Side-chain changes in an antibody Fv against a Microbacterium Hpt domain-containing protein

Target, the Hpt domain-containing protein from Microbacterium: MSSSVISESEPHLTVDPQRLERLCADLDGDTEAVTGFISAFVRMWPARLDRVRGAVHRNDVEAILDSALSIRSSSGMIGAAQLGAVAVDVERCGRRGDVTGAHALIPRLSTAGSATVTVLSEMLVAGRY

Starting Fv, with the heavy chain (HC) and light chain (LC) each numbered sequentially: VH: QVQLQQWGAGLLKPSETLSLTCAVYGVSSKRYYSYWIRQPPGKGLEWIGEITYYGSIKYNPSLKSRVTISVDTSKNQFSLKLSSVTAADTAVYYCARLEFRREGGIPIPEDIWGQGTMVTVSS VL: DIQMTQSPSSLSASVGDRVTITCRASQSVLSHLNWYQQKPGKAPKLLIYAASRLQSGVPSRFSGSGSGTDFTLTISSLQPEDFATYYCQQTWRKTITFGQGTKLEIK

All structures and outcomes here are computed rather than measured, so every effect on binding is a prediction.

1. LC K94→R, in CDR-L3, is predicted to be tolerated, ranking about level with the starting design. The lysine only grazes target E21 and R128, whereas the arginine forms a salt bridge with target E21. Its guanidinium group is a natural partner for a carboxylate, but the new pair may do little more than repay the cost of taking both charges out of water. The starting design remains the template, the design on which the next change is made.

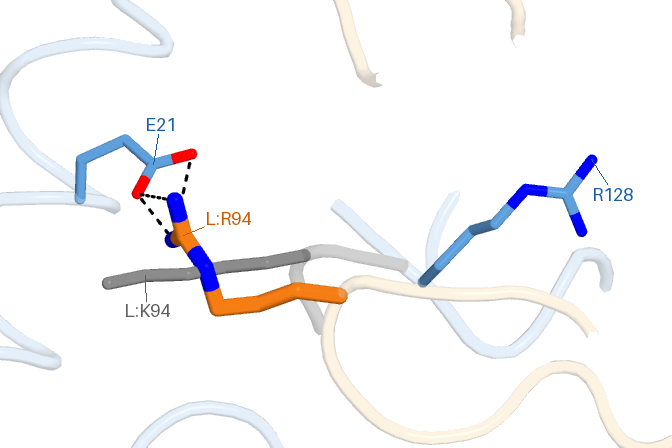
LC K94→R beside target E21 and R128, with the old side chain in gray, the new one in orange and the target residues in blue. Throughout, dashed lines are the polar contacts of just the one model drawn; some don't hold up in repeat predictions, and the text doesn't count them.

2. With LC T91→I, also in CDR-L3, the modelled interface improves. The threonine hydrogen-bonds to the backbone of target A126. Isoleucine packs against that alanine instead and keeps the hydrogen bond from its own backbone to target R128. The pose shifts, bringing HC L98 against target A126 and LC L30 against target T35. HC R31 moves its packing from target T118 and E122 to V119, from which HC Y53 draws away. A nonpolar surround plausibly suits the alanine's methyl group, although this effect cannot be separated from the wider rearrangement. The variant becomes the template.

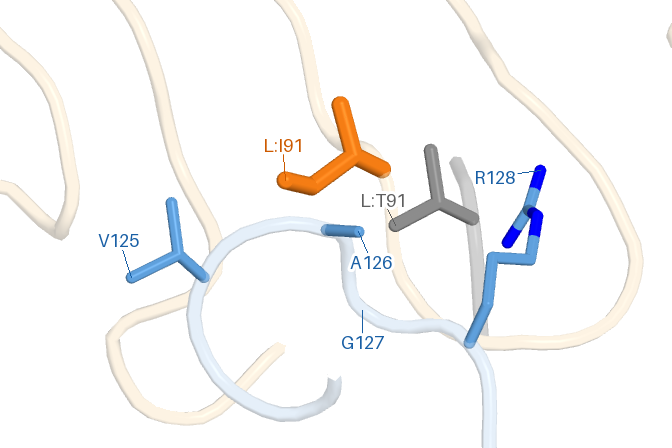
LC T91→I with target V125, A126, G127 and R128.

3. HC E50→D, in CDR-H2, is favored by the calculation. The glutamate both packs against target R128 and forms a salt bridge with it, while aspartate, one methylene shorter, keeps only the salt bridge. HC T52 and K58 now pack against the same arginine, and the backbone hydrogen bond to it passes from LC I91 to LC K94. LC W92 gives up its hydrogen bond and packing with target Y129. The shorter acid may let the arginine settle among the neighboring side chains while its charge stays paired. HC D50 joins LC I91 in the template.

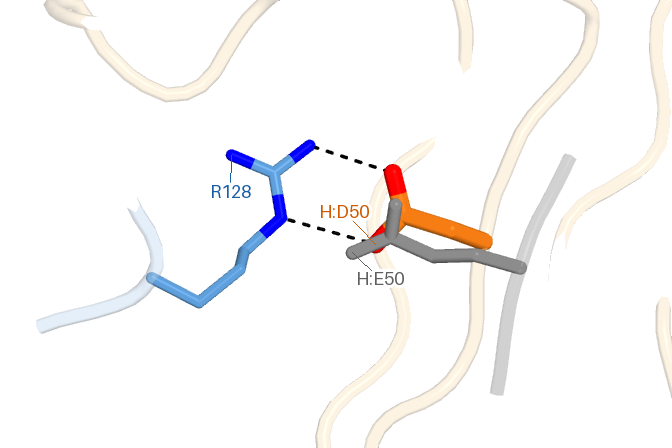
HC E50→D with target R128.

4. HC Y53→L, in CDR-H2, ranks far worse than the template. The tyrosine lies at the fringe of target V119 and M123, and the leucine packs directly against the methionine. Other contacts appear, including a hydrogen bond from HC Y33 to the backbone of target R128, but LC H32 loses its hydrogen bond to target Y129. The local contacts do not explain so large a penalty. The aromatic ring may help to shape its loop, a role that its slight contact with the target would not reveal. The tyrosine stays.

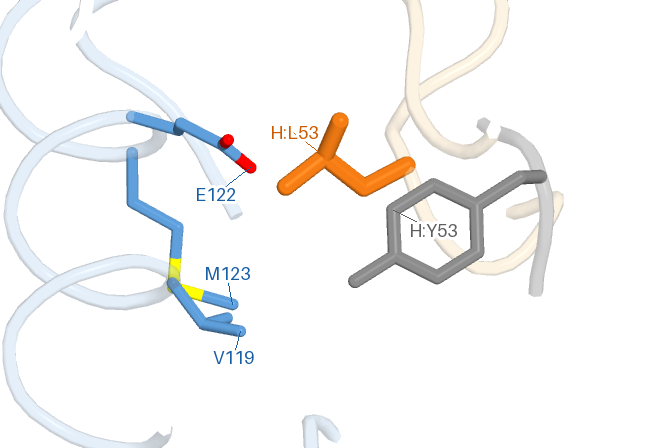
HC Y53→L with target V119, E122 and M123.

5. The calculation disfavors HC R31→K, in CDR-H1. Arginine forms a salt bridge with target E122 and also lies against target V119. Lysine preserves the salt bridge but loses the packing. Positive charge therefore seems to be only part of what this position supplies, with the longer arginine and its flat guanidinium group covering more of the target helix. The template keeps arginine.

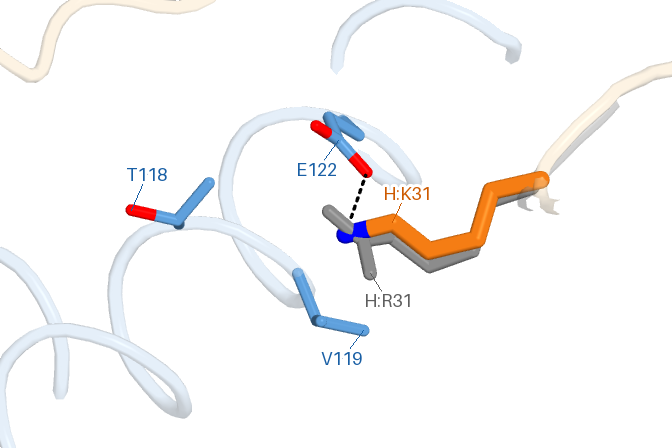
HC R31→K with target T118, V119 and E122.

6. On HC P109→T, in CDR-H3, the modelled interface deteriorates sharply. The proline ring rests on target V125, which threonine scarcely reaches. The pose shifts, HC P107 stops packing against target E122, and LC K94 loses its backbone hydrogen bond to target R128. That arginine gains a hydrogen bond from HC S56 but also comes close to the like charge of HC K58. Proline probably serves both as a nonpolar surface for the valine and as a restraint on the loop backbone, and it is retained.

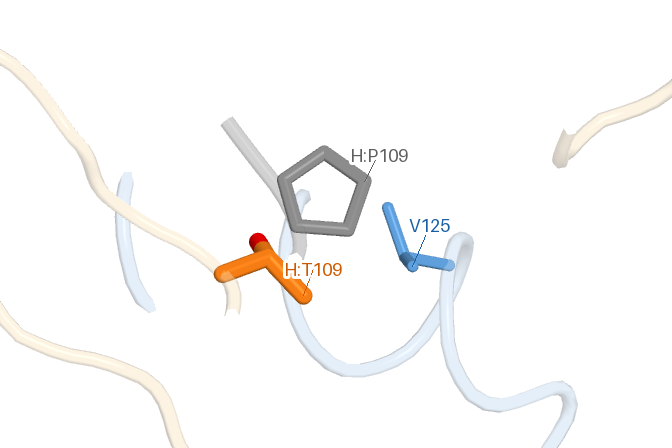
HC P109→T with target V125.

7. HC L98→I, in CDR-H3, ranks worse. Leucine packs against target A126, whereas its isomer makes no lasting contact with the target. A new hydrogen bond from the backbone of LC R93 to target R128 does not make up the difference. Since the two side chains match in size and are similarly nonpolar, shape is the likely cause: isoleucine branches nearer the backbone and puts less bulk at the tip, where the alanine would meet it. The change is dropped.

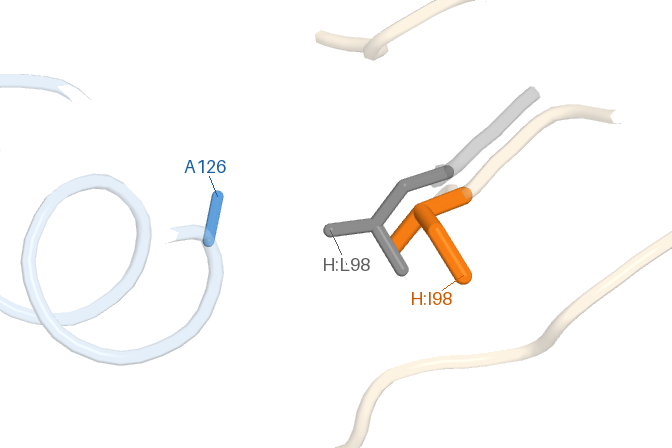
HC L98→I with target A126.

8. HC D50→N is predicted to be strongly damaging. The amide has nearly the shape of the carboxylate but no charge, and the salt bridge with target R128 gives way to a glancing contact with target A126. HC S56 gains a hydrogen bond to the arginine, and HC Y35 one to the alanine's backbone. Meanwhile LC L30, H32 and Y49 lose their respective contacts with target E32, Y129 and V125. Because size hardly alters, the comparison points to negative charge as the important property here. Aspartate remains in the template.

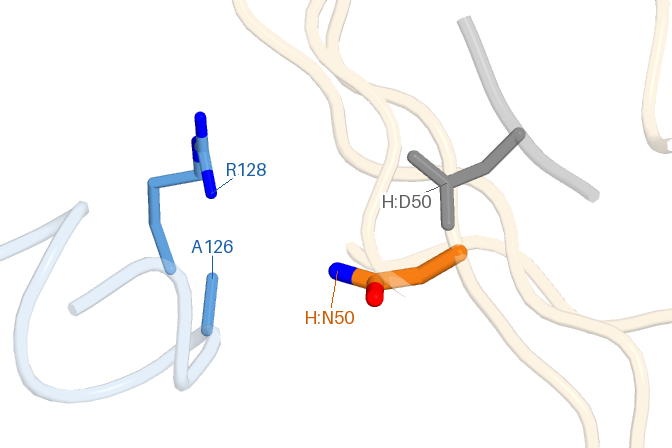
HC D50→N with target A126 and R128.

9. HC L98→Y is heavily disfavored by the calculation. Tyrosine packs against target A126 as leucine does, and LC I96 gains packing against target R128, so the contacts do not account for the result. One possibility is that a rigid ring with a polar hydroxyl fits poorly in a space suited to a smaller aliphatic side chain. The template keeps leucine.

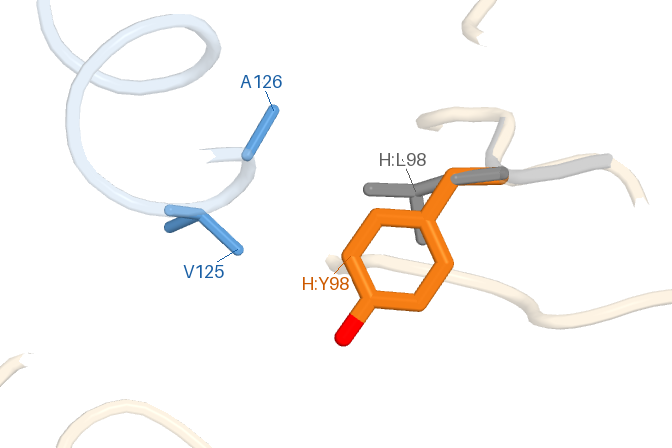
HC L98→Y with target V125 and A126.

10. HC S56→A, in CDR-H2, leaves the ranking essentially unchanged. Serine only brushes target E21, and alanine has no persistent partner on the target. Elsewhere HC Y54 gains packing against target L13, and LC R93 against target C24 and T31, while the backbone hydrogen bond from LC K94 to target R128 disappears. The serine hydroxyl appears to contribute little in this pose. With no predicted advantage, the change is not carried forward.

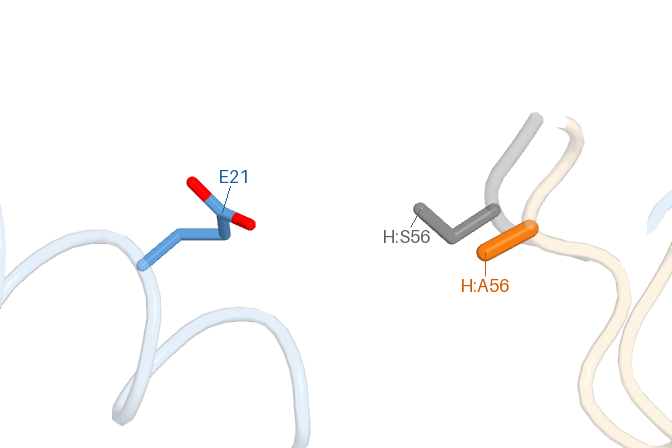
HC S56→A with target E21.

11. The modelled interface deteriorates with HC Y54→S, in CDR-H2. Both residues pack against target P17, but serine offers much less surface than an aromatic ring, which is generally a good partner for proline. Contacts also change farther away. LC R93 gains a salt bridge with target E32, while LC L30 loses its packing against that glutamate, LC W92 its packing against target T31, and LC H32 its hydrogen bond to target Y129. The penalty may reflect the smaller side chain, these distant losses, or both. Tyrosine is kept.

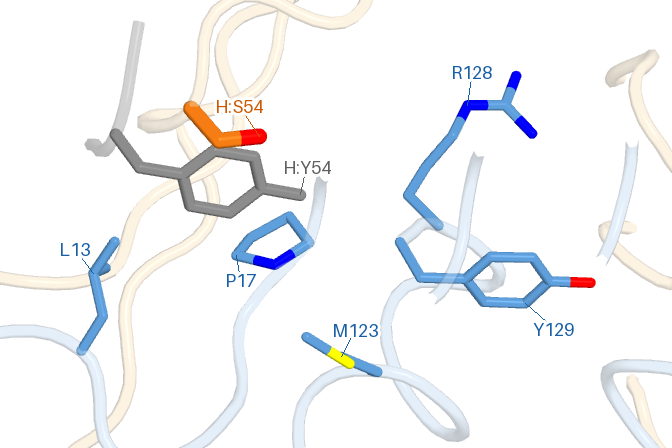
HC Y54→S with target L13, P17, M123, R128 and Y129.

12. HC L98→R ranks far worse. The leucine's packing against target A126 is replaced by a marginal contact with target V125, and the pose shifts. HC R102 gains a salt bridge with target E122, but LC K94 loses its backbone hydrogen bond to target R128. A long, charged side chain is probably hard to accommodate beside the nonpolar valine and alanine. Together with the isoleucine and tyrosine results, this suggests a site selective for both shape and chemistry, and leucine stays.

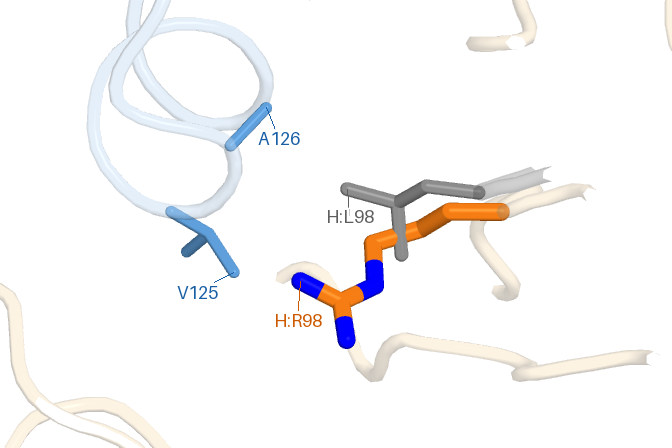
HC L98→R with target V125 and A126.

13. HC D50→G is predicted to be severely damaging. Glycine removes the side chain that forms the salt bridge with target R128 and gives the backbone more freedom. The calculation finds no reliable arrangement for this complex, so its contacts cannot be described. The outcome agrees with round 8 in suggesting that the target arginine needs a countercharge at this position. The template is unaltered.

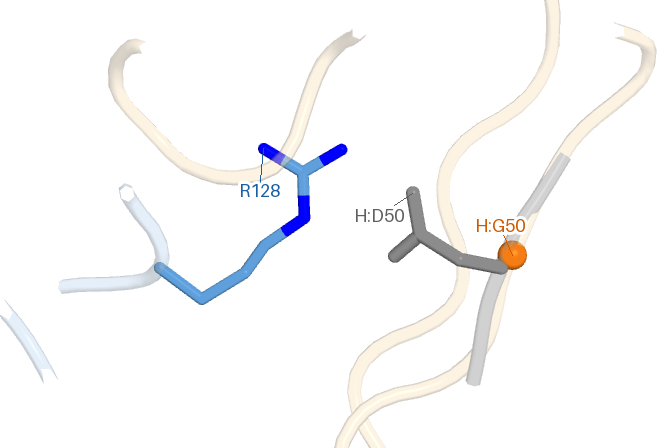
HC D50→G laid onto the template's pose, with target R128.

14. HC K58→N, in CDR-H2, is predicted to be advantageous. Lysine and asparagine both pack against target R128, so the contacts alone do not explain the gain. Electrostatics offers a plausible reason: a neutral amide can border the arginine without placing another positive charge beside it, which may also favor the arginine's pairing with HC D50. The template takes up the asparagine.

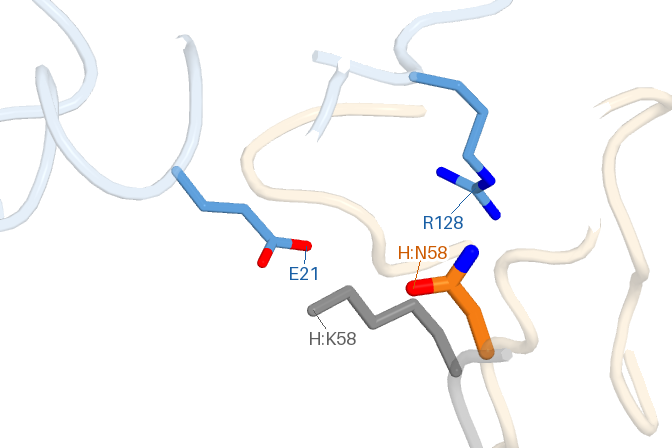
HC K58→N with target E21 and R128.

15. HC Y33→W, in CDR-H1, ranks worse than the new template. Tyrosine packs against target A126 and R128. Tryptophan keeps these contacts and extends to target E122 and M123, and HC R102 gains a salt bridge with that glutamate. However, the hydrogen bond between LC H32 and target Y129 is lost. The larger indole may disturb the seating of the target's C-terminal residues even as it covers more surface. The change is set aside.

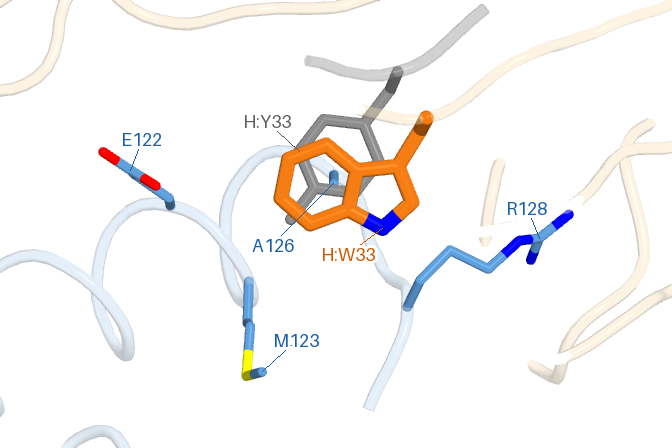
HC Y33→W with target E122, M123, A126 and R128.

16. The calculation strongly disfavors HC Y33→P. Where tyrosine lies against target A126 and R128, proline only skims the alanine. The pose shifts, and although HC Y53 gains a hydrogen bond and packing with target E122, HC T52 and N58 no longer pack against target R128, nor LC L30 against target T35. Losing the ring probably opens one side of the site that holds the arginine, and proline may also distort the backbone. Tyrosine, which seems to fit better than either the larger or the smaller replacement, is retained.

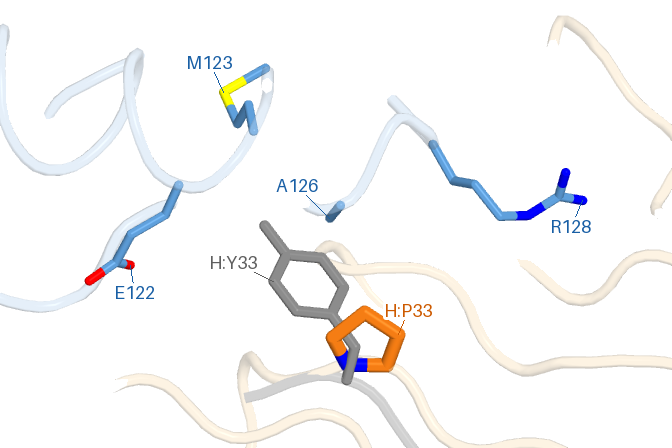
HC Y33→P with target E122, M123, A126 and R128.

The best design is the template from round 14, carrying LC T91→I, HC E50→D and HC K58→N. It ranks far better than the starting design, and its interface is predicted with confidence.

Its sequence: VH: QVQLQQWGAGLLKPSETLSLTCAVYGVSSKRYYSYWIRQPPGKGLEWIGDITYYGSINYNPSLKSRVTISVDTSKNQFSLKLSSVTAADTAVYYCARLEFRREGGIPIPEDIWGQGTMVTVSS VL: DIQMTQSPSSLSASVGDRVTITCRASQSVLSHLNWYQQKPGKAPKLLIYAASRLQSGVPSRFSGSGSGTDFTLTISSLQPEDFATYYCQQIWRKTITFGQGTKLEIK

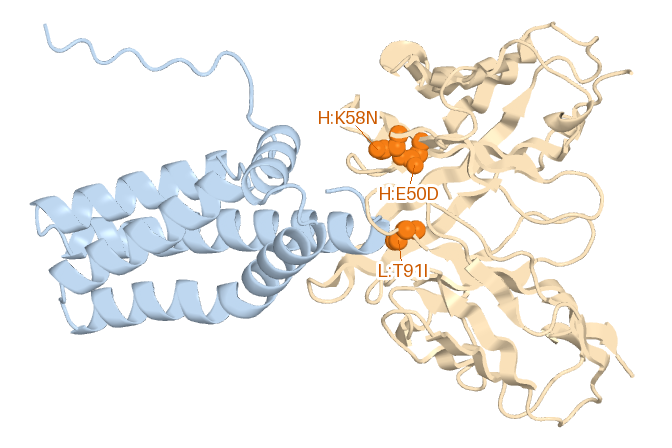
The whole final complex, with the target in pale blue, the binder in pale orange and the side chains that differ from the start as orange spheres.

The predictions favor a binder built around the C-terminal stretch of the target sequence, especially target R128. This arginine is best served by a short acid at HC 50, with HC Y33, T52 and N58 packed around it and a hydrogen bond from the backbone of LC K94. Aspartate is preferred to glutamate at HC 50, and both uncharged replacements are strongly disfavored. At HC 58, neutral asparagine is preferred to lysine.

The neighboring target V125 and A126 call for nonpolar side chains of matching shape. In the model, LC I91 and HC L98 pack against the alanine, while HC P109, HC F100 and the framework residue LC Y49 meet the valine. Isoleucine, tyrosine and arginine at HC 98 and threonine at HC 109 are all predicted to be damaging. Along the target helices, the predictions favor arginine at HC 31 for target V119 and E122, tyrosine at HC 54 for target P17, and tyrosine at HC 53 despite its slight contact. LC L30, W92 and R93 cover the patch formed by target T31, E32 and T35, though no round tests their preferences. The hydrogen bond from LC H32 to target Y129 disappears in several disfavored variants and may be worth preserving, but its contribution is never isolated.

The predictions allow some freedom at HC 56 and LC 94, where alanine and arginine respectively are tolerated. They argue against removing the countercharge for target R128, replacing the CDR-H1 and CDR-H2 tyrosines at the interface with smaller residues, or adding bulk at HC 33 and HC 98, even when the larger side chain touches more of the target.